The binder covers a mostly greasy patch on one face of the target, edged with charge. A loop, G55 to G58, leads into a helical stretch that presents V59, F60, T64 and E67. Beside it, another helical stretch offers K89, F92 and R100. The target is a STAS/SEC14 domain-containing protein from the Bacteroidota/Chlorobiota group.

Target: MKYRINFQISGDFLKVELSGNYPLDKFKEISGDIDKVIDENGISKVLVDLRSFEGRFGVFDGITHIENFREESKLLQFAILDMPMNKEKNDFFENASFNRGYKVLFFYSEIEAKKWLGVENAGEFERVLEKEY

The binder is an antibody Fv. H: marks its heavy chain and L: its light chain, each numbered sequentially from its first residue; residues without a prefix belong to the target. Structures and outcomes alike are computed: each verdict is a structure prediction model's opinion of the interface, not a laboratory measurement.

Starting design: VH: DVQLQESGPSLVKPSQTLSLTCSVTGDSITRGFWSWIRKFPGNRLEYMGYVLRDGSVVYNPSLKSRISITRDTSKNQYYLDLNSVTTEDTATYYCANNQDGYWGQGTLVTVSA VL: DIVLTQSPATLSVTPGNSVSLSCRASQSVDYYLHWYQQKSHESPRLLIKAASELLSGIPSRFSGSGSGTDFTLSINSVETEDFGMYFCQQDDSLPLTFGGGTKLEIK

This is the structural model for those sequences.
Amino acid sequence: MKYRINFQISGDFLKVELSGNYPLDKFKEISGDIDKVIDENGISKVLVDLRSFEGRFGVFDGITHIENFREESKLLQFAILDMPMNKEKNDFFENASFNRGYKVLFFYSEIEAKKWLGVENAGEFERVLEKEY
Amino acid sequence: DVQLQESGPSLVKPSQTLSLTCSVTGDSITRGFWSWIRKFPGNRLEYMGYVLRDGSVVYNPSLKSRISITRDTSKNQYYLDLNSVTTEDTATYYCANNQDGYWGQGTLVTVSA
Amino acid sequence: DIVLTQSPATLSVTPGNSVSLSCRASQSVDYYLHWYQQKSHESPRLLIKAASELLSGIPSRFSGSGSGTDFTLSINSVETEDFGMYFCQQDDSLPLTFGGGTKLEIK
Repeated sequence: MKYRINFQISGDFLKVELSGNYPLDKFKEISGDIDKVIDENGISKVLVDLRSFEGRFGVFDGITHIENFREESKLLQFAILDMPMNKEKNDFFENASFNRGYKVLFFYSEIEAKKWLGVENAGEFERVLEKEY
Repeated sequence: DVQLQESGPSLVKPSQTLSLTCSVTGDSITRGFWSWIRKFPGNRLEYMGYVLRDGSVVYNPSLKSRISITRDTSKNQYYLDLNSVTTEDTATYYCANNQDGYWGQGTLVTVSA
Repeated sequence: DIVLTQSPATLSVTPGNSVSLSCRASQSVDYYLHWYQQKSHESPRLLIKAASELLSGIPSRFSGSGSGTDFTLSINSVETEDFGMYFCQQDDSLPLTFGGGTKLEIK
């Protein structure tokens, strides 16, 4: 087993928890799974939790990924929850996303991420989906 | 195939501005990640800065006060200006596309009185 | 800044023998370590991407391994066209940095 994705939904809010260790060439599949859940559930606010996930984009691959974001994602808010040691590279990716019109911010506190998304009062999660490899 | 070519003066006097042009063929500079890299005597390589697809620029902090990178998308060119040069700026200057590993031929710039 | 330390600085080898070149990072760069070759009077050429991905057109005698902080470029049965400078480069963290290089020369 290389990685696990957990999807939790409350209204138009989606929390995605990634955990495990896997080759980053799988990120296209991961993004596709997230996009499918977004579309099927009318999601407008996404929290992606990377704190238990091993592996991050390098600078070159991260920029390539941002350049391939779908246009529909400009309507959404993405809060990415990460570890402080990744802050410098994350600030770079945040700026690159913003310059392309995407609402992507990195956070190091779940409370601050939920505050920015406006979901700090979200109720119990209505749906859970888990995928393992 | 993508080709990059550096052009500019081979000799610059101390305190002047070093100005170079990178001309790109075979791809648009509005795609990907385009950089200036220099190689000092003694074989040390240094990333100077890069221009992103959206025209934003990231500079090596060691050069931040002296460097400017700009582009002209209609000419498919991007540029390096390095202000207030000293003899320590003598190097071979390369332009490069970082994602695909394409480099220009390099141009030696000597800073000398 | 991430410092990449290459060793040895110079490596003398008789063609036909195999060699290994080392690159050590001052902190983990995961797999985001790349290898370049630069022959005299030429531009650098990317050989290996992401620690171990051999680029198209690069001879199979070249291979890369490692992750985290310790990386190795291996050349099995060195040929005369392989002599020159070898640099590692990381893109895990900004600013992007190069190693100091290893000169591969004929013994």

In the starting model, H:F33 rests on V59 and F60, H:L52 and H:V58 on F92, and L:L94 and L:L96 on V59 and its neighbors. L:Y32 holds the G55–G58 loop, and L:D92 pairs with K89. Each design below changes the working design, meaning the best one so far.

## L:D91→M

L:D91 sits in CDR-L3, touching G58 and F60. It pairs backbone to backbone with V59, and its side chain hydrogen-bonds to the backbone of V59 and F60. The mutation swaps a charged side chain for a greasy one.

Computed binding goes up, and M91 is carried forward. The new side chain keeps only F60, but the whole pose shifts: H:R53 gains a salt bridge with E67 and a hydrogen bond to T64, and L:Y32 reaches D61. Methionine probably suits the aromatic F60, though the shift makes its own share hard to judge.

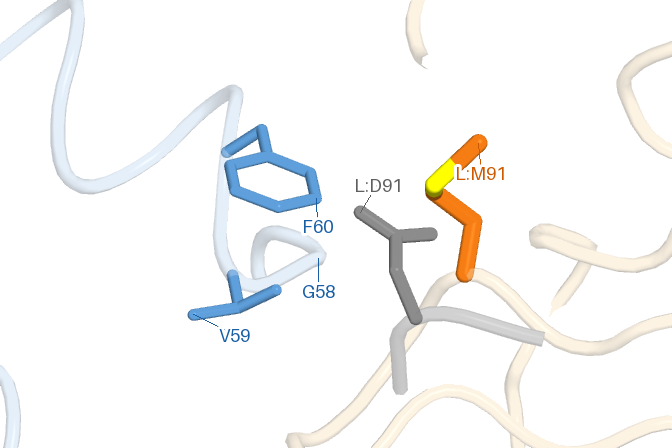
L:D91→M in close-up, with the old side chain gray, the new one orange, and target residues G58, V59 and F60 blue. These views use one predicted model apiece and draw its polar contacts as dashes; the discussion ignores those that don't recur across predictions.

## H:L52→A, H:R53→Q and H:N98→T

Two of these positions are in CDR-H2. H:L52 makes only a glancing contact with F60, while H:R53 forms a salt bridge with E67 and hydrogen-bonds to T64. In CDR-H3, H:N98 lies against F60.

This design is expected to reduce affinity, so the working design stands. A52 and T98 have no steady contact with the target, and Q53 keeps a hydrogen bond to E67 but no salt bridge. Losing the positive charge opposite E67 is a likely cost, although three mutations arrive together and none can be singled out.

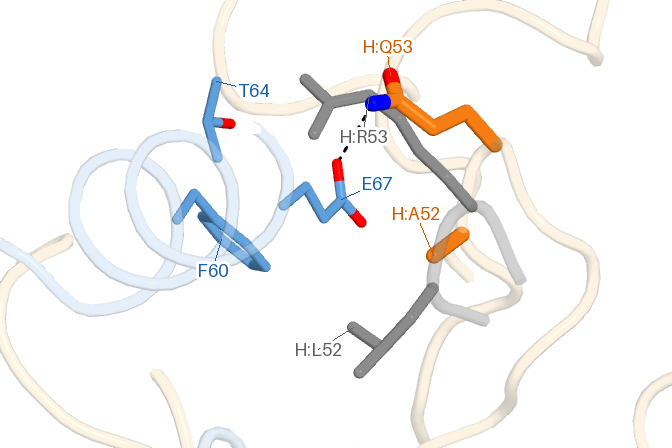
H:R53→Q and H:L52→A beside target residues F60, T64 and E67.

## H:Q99→Y

H:Q99 is in CDR-H3, in the middle of the interface, and has only slight contact with T64. The mutation replaces a flexible polar side chain with a bulkier aromatic one.

Computed binding goes down sharply, and Q99 stays. The model no longer places the binder with confidence, so there are no new contacts to interpret. Tyrosine's extra bulk may be hard to fit here.

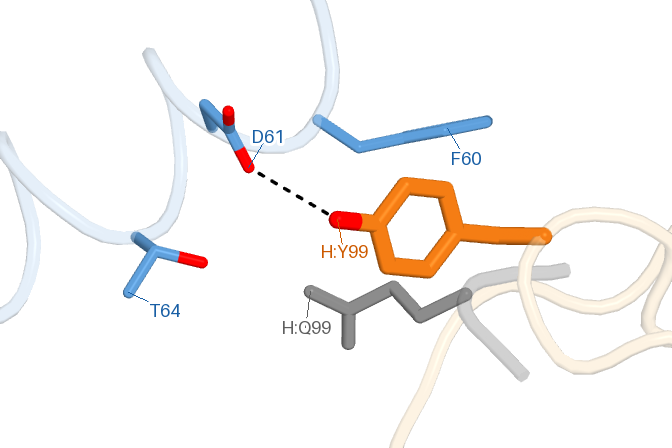
H:Q99→Y beside target residues F60, D61 and T64.

## H:F33→V, H:N98→M and L:Y31→F

H:F33, in CDR-H1, covers F60 and I63. H:N98 touches F60 from CDR-H3, and L:Y31 touches L24 from CDR-L1. The mutations shrink an aromatic, make a polar residue greasy, and remove a hydroxyl.

The combination is expected to reduce affinity by a wide margin, and none of it is kept. Again the model offers no reliable placement. Valine covers less surface than phenylalanine, which may matter at H:33, but the three changes cannot be separated.

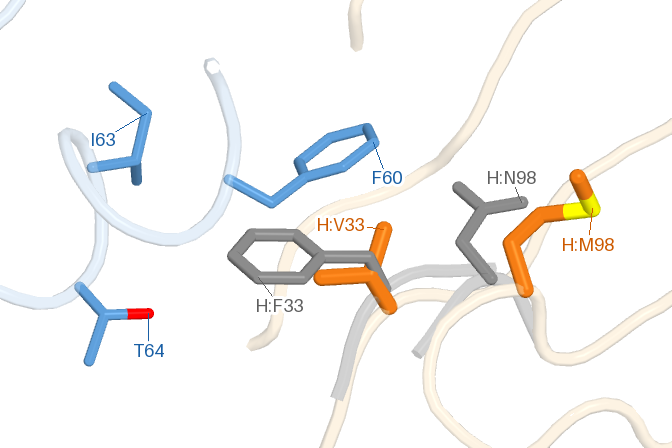
H:F33→V and H:N98→M, laid onto the earlier design's pose, beside target residues F60, I63 and T64.

## H:N98→T, L:M91→D and L:L94→P

H:N98 and L:M91 both touch F60, while L:L94 lies across V59 and F92. One mutation returns L:91 to its original aspartate; another puts a proline into CDR-L3.

Here computed binding goes up by a large step, and all three mutations join the working design. D91 regains its backbone pairing with V59 and still touches F60. P94 covers the same two residues as leucine did, and T98 only grazes F60. Around them, H:Y50 now meets V59, H:L52 meets I63, and the backbone of L:D92 hydrogen-bonds to K89. Proline's stiffness may help hold the loop in shape, but this design alone cannot say which mutation matters most.

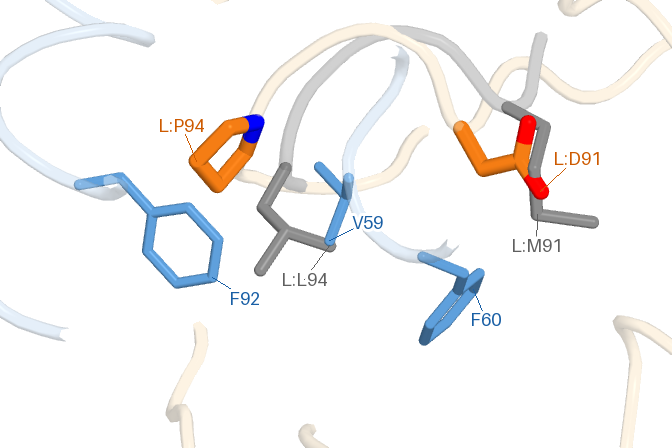
L:L94→P and L:M91→D beside target residues V59, F60 and F92.

## L:D91→R

L:D91 again pairs with V59 through its backbone and touches F60. Arginine is longer and reverses the charge.

A large drop in predicted affinity follows, so D91 remains. R91 keeps both of the old contacts, and the losses are nearby: H:Q99 leaves F60, the backbone of L:D92 no longer bonds to K89, and H:L52 moves from I63 to F92. A long positive side chain probably disturbs its surroundings, though the contacts do not fully account for so large a fall.

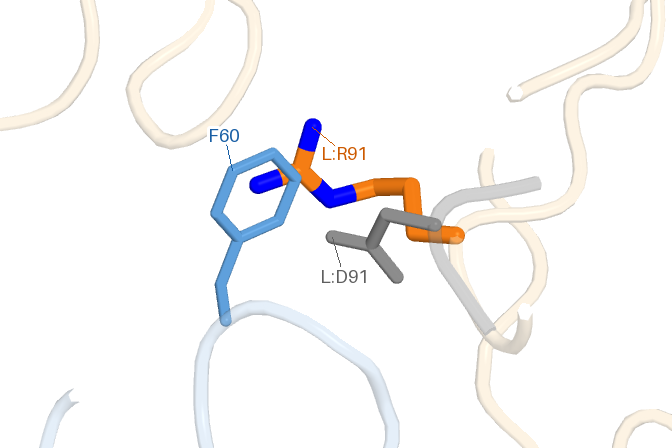
L:D91→R beside target residue F60.

## H:Y50→F

H:Y50, in CDR-H2, lies against V59 and F60. The mutation removes its hydroxyl and leaves the aromatic ring.

Computed binding stays about level, and the working design is unchanged. F50 touches the same two residues. The ring appears to do the work here, with the hydroxyl adding little.

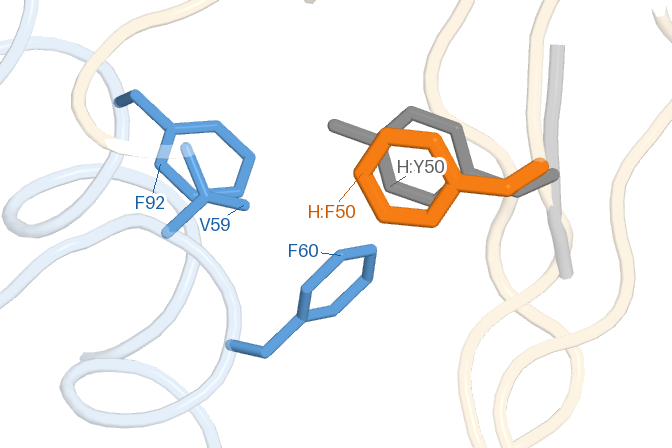
H:Y50→F beside target residues V59, F60 and F92.

## L:D30→E

L:D30, in CDR-L1, uses its side chain to hydrogen-bond to the backbone of R56. Glutamate keeps the negative charge and is slightly longer.

No real change in affinity is expected, and D30 is retained. E30 makes the same hydrogen bond and also touches G55. The two acids seem interchangeable at this spot, presumably because both carry the same charged group.

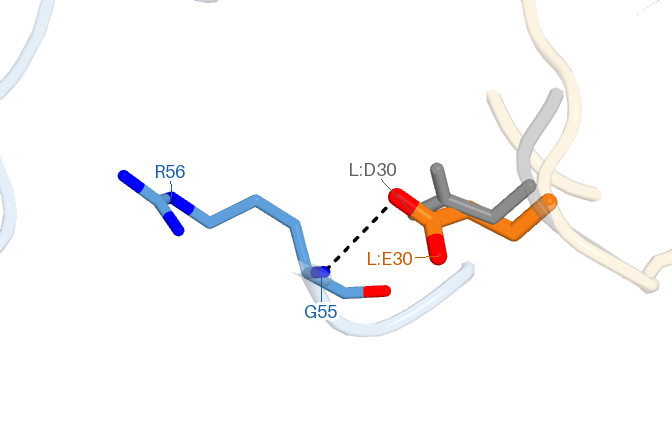
L:D30→E beside target residues G55 and R56.

## H:S56→W, L:D91→T and L:L96→Q

H:S56 only brushes R100 from CDR-H2. L:D91 pairs with V59 and touches F60, and L:L96, also in CDR-L3, covers both of those residues.

The trio sends computed binding down steeply, and the working design stands. W56 spreads over N95, A96 and N99, while T91 keeps the contacts of D91. Q96 holds F60 but loses V59, which H:Y50 also leaves. A polar glutamine is probably a poor match for this greasy patch, but its part in the drop is not isolated.

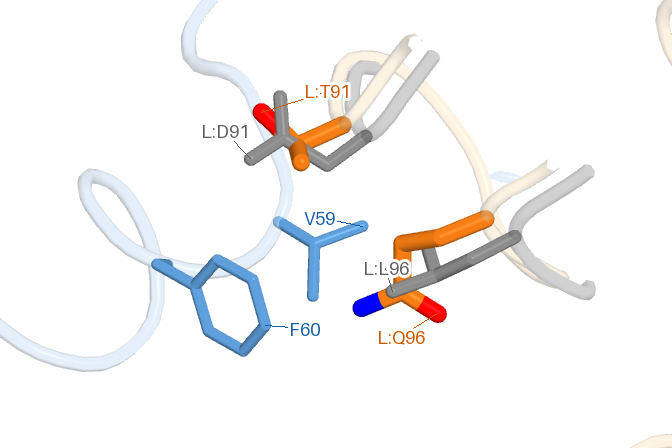
L:D91→T and L:L96→Q beside target residues V59 and F60.

## H:D54→Y

H:D54, in CDR-H2, forms a salt bridge with R100. Tyrosine exchanges that negative charge for a large neutral ring.

This single mutation is expected to reduce affinity greatly, so D54 stays. Y54 still touches R100 and adds E67, yet the salt bridge is gone. Contact alone does not seem to replace the lost charge pair.

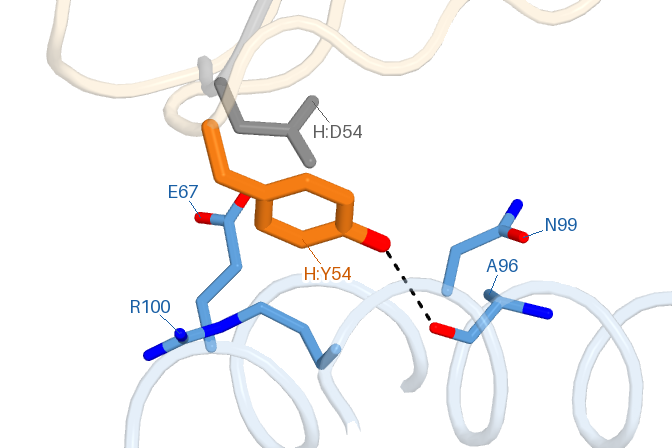
H:D54→Y beside target residues E67, A96, N99 and R100.

## L:P94→I

L:P94 lies across V59 and F92. Isoleucine is also greasy but lacks proline's rigid ring.

Computed binding goes down by a large amount, and proline is kept. I94 touches exactly the same two residues, while H:L52 turns from I63 to F92 and L:Y31 picks up L24. Because the direct contacts match, they do not explain the loss; proline's hold on the loop's shape is one possible reason.

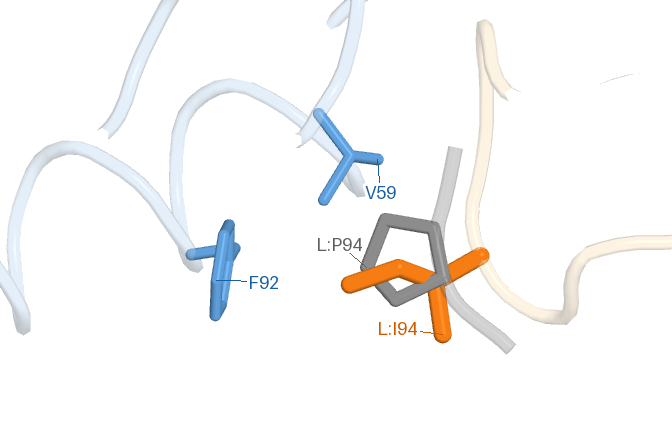
L:P94→I beside target residues V59 and F92.

## H:L52→R, L:D91→S and L:D92→N

H:L52 rests on I63. L:D91 pairs with V59 and touches F60. Its neighbor L:D92 also pairs with the V59 backbone, and binds K89 through both a backbone hydrogen bond and a salt bridge.

Predicted affinity falls far, and nothing is carried forward. The model has no dependable placement for this design. Arginine puts charge where leucine met a greasy residue, and asparagine cannot form a salt bridge with K89; either could contribute.

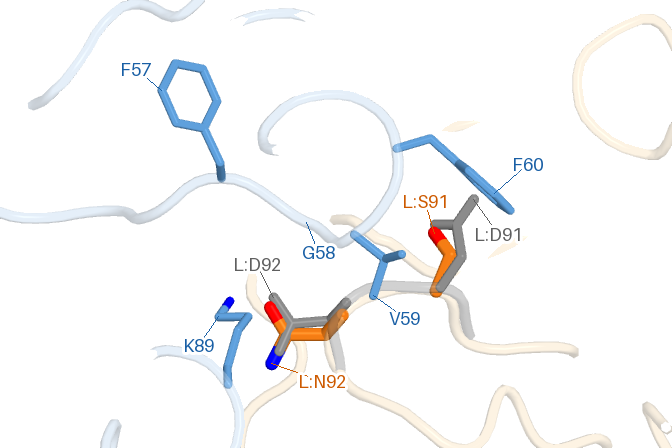
L:D92→N and L:D91→S, laid onto the earlier design's pose, beside target residues F57, G58, V59, F60 and K89.

## H:L52→W, H:S56→L and L:D91→E

The same H:L52 contact with I63 is altered, this time by a large aromatic. H:S56 brushes R100, and L:D91 keeps its place by V59 and F60.

The design is expected to reduce affinity strongly, leaving the working design as it was. W52 holds I63 and adds E67, L56 lightly meets F92, A96 and N99, and E91 repeats the contacts of D91. Meanwhile, H:Y50 loses V59 and H:R53 loses its hydrogen bond to T64. Tryptophan's size may push neighbors aside, but the cause is not isolated.

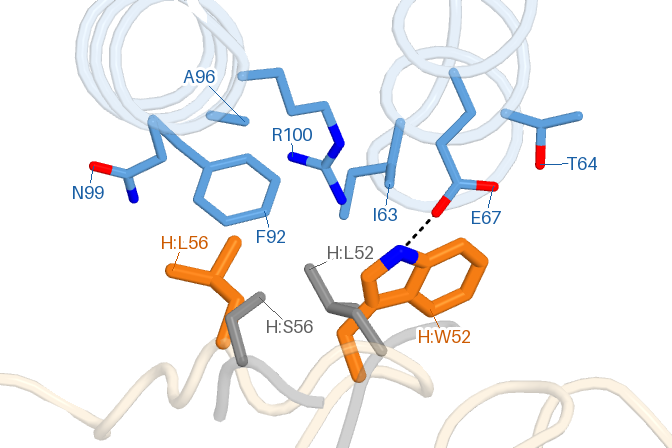
H:L52→W and H:S56→L beside target residues I63, T64, E67, F92, A96, N99 and R100.

## H:R53→S, L:Y32→W and L:D92→E

H:R53 bridges to E67 and hydrogen-bonds to T64. L:Y32 touches F57, G58 and D61, with hydrogen bonds to D61 and the backbone of G58. L:D92 pairs with V59 and K89.

Computed binding drops far below the working design, which is retained. S53 hydrogen-bonds to E67 and R100 without a salt bridge. W32 gains Y22 and L24 but loses the hydrogen bond to D61, and E92 keeps K89 but not the V59 pairing. The missing positive charge at H:53 is a plausible contributor among three.

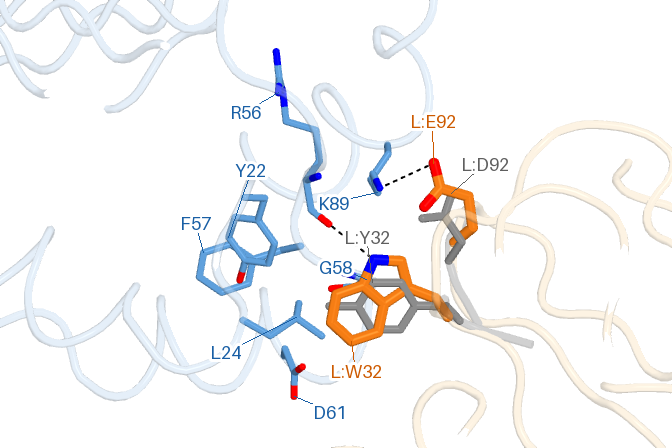
L:Y32→W and L:D92→E beside target residues Y22, L24, R56, F57, G58, D61 and K89.

## H:F33→D, H:R53→H and L:D91→Y

H:F33 covers F60 and I63, H:R53 makes its salt bridge with E67, and L:D91 sits by V59 and F60.

Together these mutations cause a large predicted loss, and all are dropped. D33 keeps F60 but loses I63. H53 touches I63 and E67 without the salt bridge, and Y91 retains the old contacts of D91. Placing a charged aspartate against greasy residues is a likely fault, though not the only candidate.

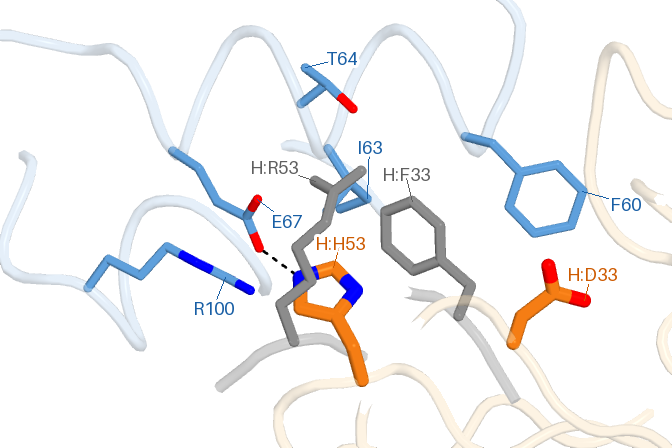
H:R53→H and H:F33→D beside target residues F60, I63, T64, E67 and R100.

## H:R53→Y, H:D54→S and L:D92→E

H:R53 pairs with E67, H:D54 with R100, and L:D92 with K89. Only the last mutation preserves the charge.

The result is expected to reduce affinity by a wide margin, and the working design stays. Y53 moves onto I63, I66 and R100; S54 touches R100; E92 keeps its salt bridge. H:Y50 loses both V59 and F60. Two charge pairs vanish at once, which probably hurts, though their shares cannot be divided.

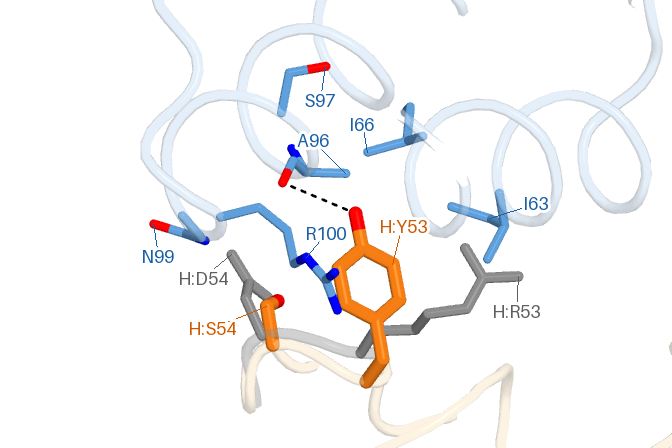
H:R53→Y and H:D54→S, with the old binder laid onto the new pose, beside target residues I63, I66, A96, S97, N99 and R100.

## The final design

The best design is the one that gained H:T98, L:D91 and L:P94 together. With L:91 back at aspartate, it differs from the start only by H:N98→T and L:L94→P, and its predicted binding is far better.

Final design: VH: DVQLQESGPSLVKPSQTLSLTCSVTGDSITRGFWSWIRKFPGNRLEYMGYVLRDGSVVYNPSLKSRISITRDTSKNQYYLDLNSVTTEDTATYYCANTQDGYWGQGTLVTVSA VL: DIVLTQSPATLSVTPGNSVSLSCRASQSVDYYLHWYQQKSHESPRLLIKAASELLSGIPSRFSGSGSGTDFTLSINSVETEDFGMYFCQQDDSPPLTFGGGTKLEIK

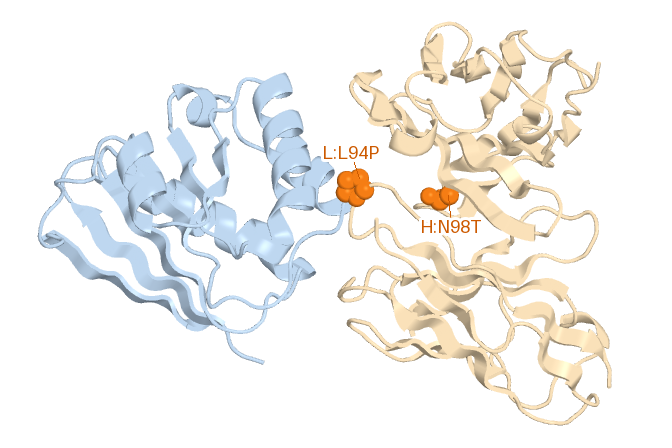
The whole final complex, with the target pale blue, the binder pale orange, and the side chains that differ from the start as orange spheres.

## What this target wants from a binder

The predictions favor a greasy center with charges matched around it. Against V59, F60 and I63, they favor an aromatic at H:50, where tyrosine and phenylalanine do equally well. Phenylalanine at H:33 and leucine at H:52 and L:96 also look suitable, but their replacements were only tried in combinations.

At the rim, a negative residue at H:54 facing R100 has the clearest support. Arginine at H:53 facing E67 and aspartate at L:92 facing K89 fit the same pattern, with less certainty. Either acid serves at L:30.

In CDR-L3, proline at L:94 is favored over isoleucine despite identical direct contacts. L:91 depends on its surroundings: methionine helps the starting design, yet aspartate belongs to the best one, where arginine is clearly unfavorable.

The predictions advise against tyrosine at H:99 and against giving up the charge at H:54. Polar or charged residues in the greasy center are also best avoided, though that evidence comes from combined mutations. Keeping a contact is not enough by itself, since several designs do so and still fall far.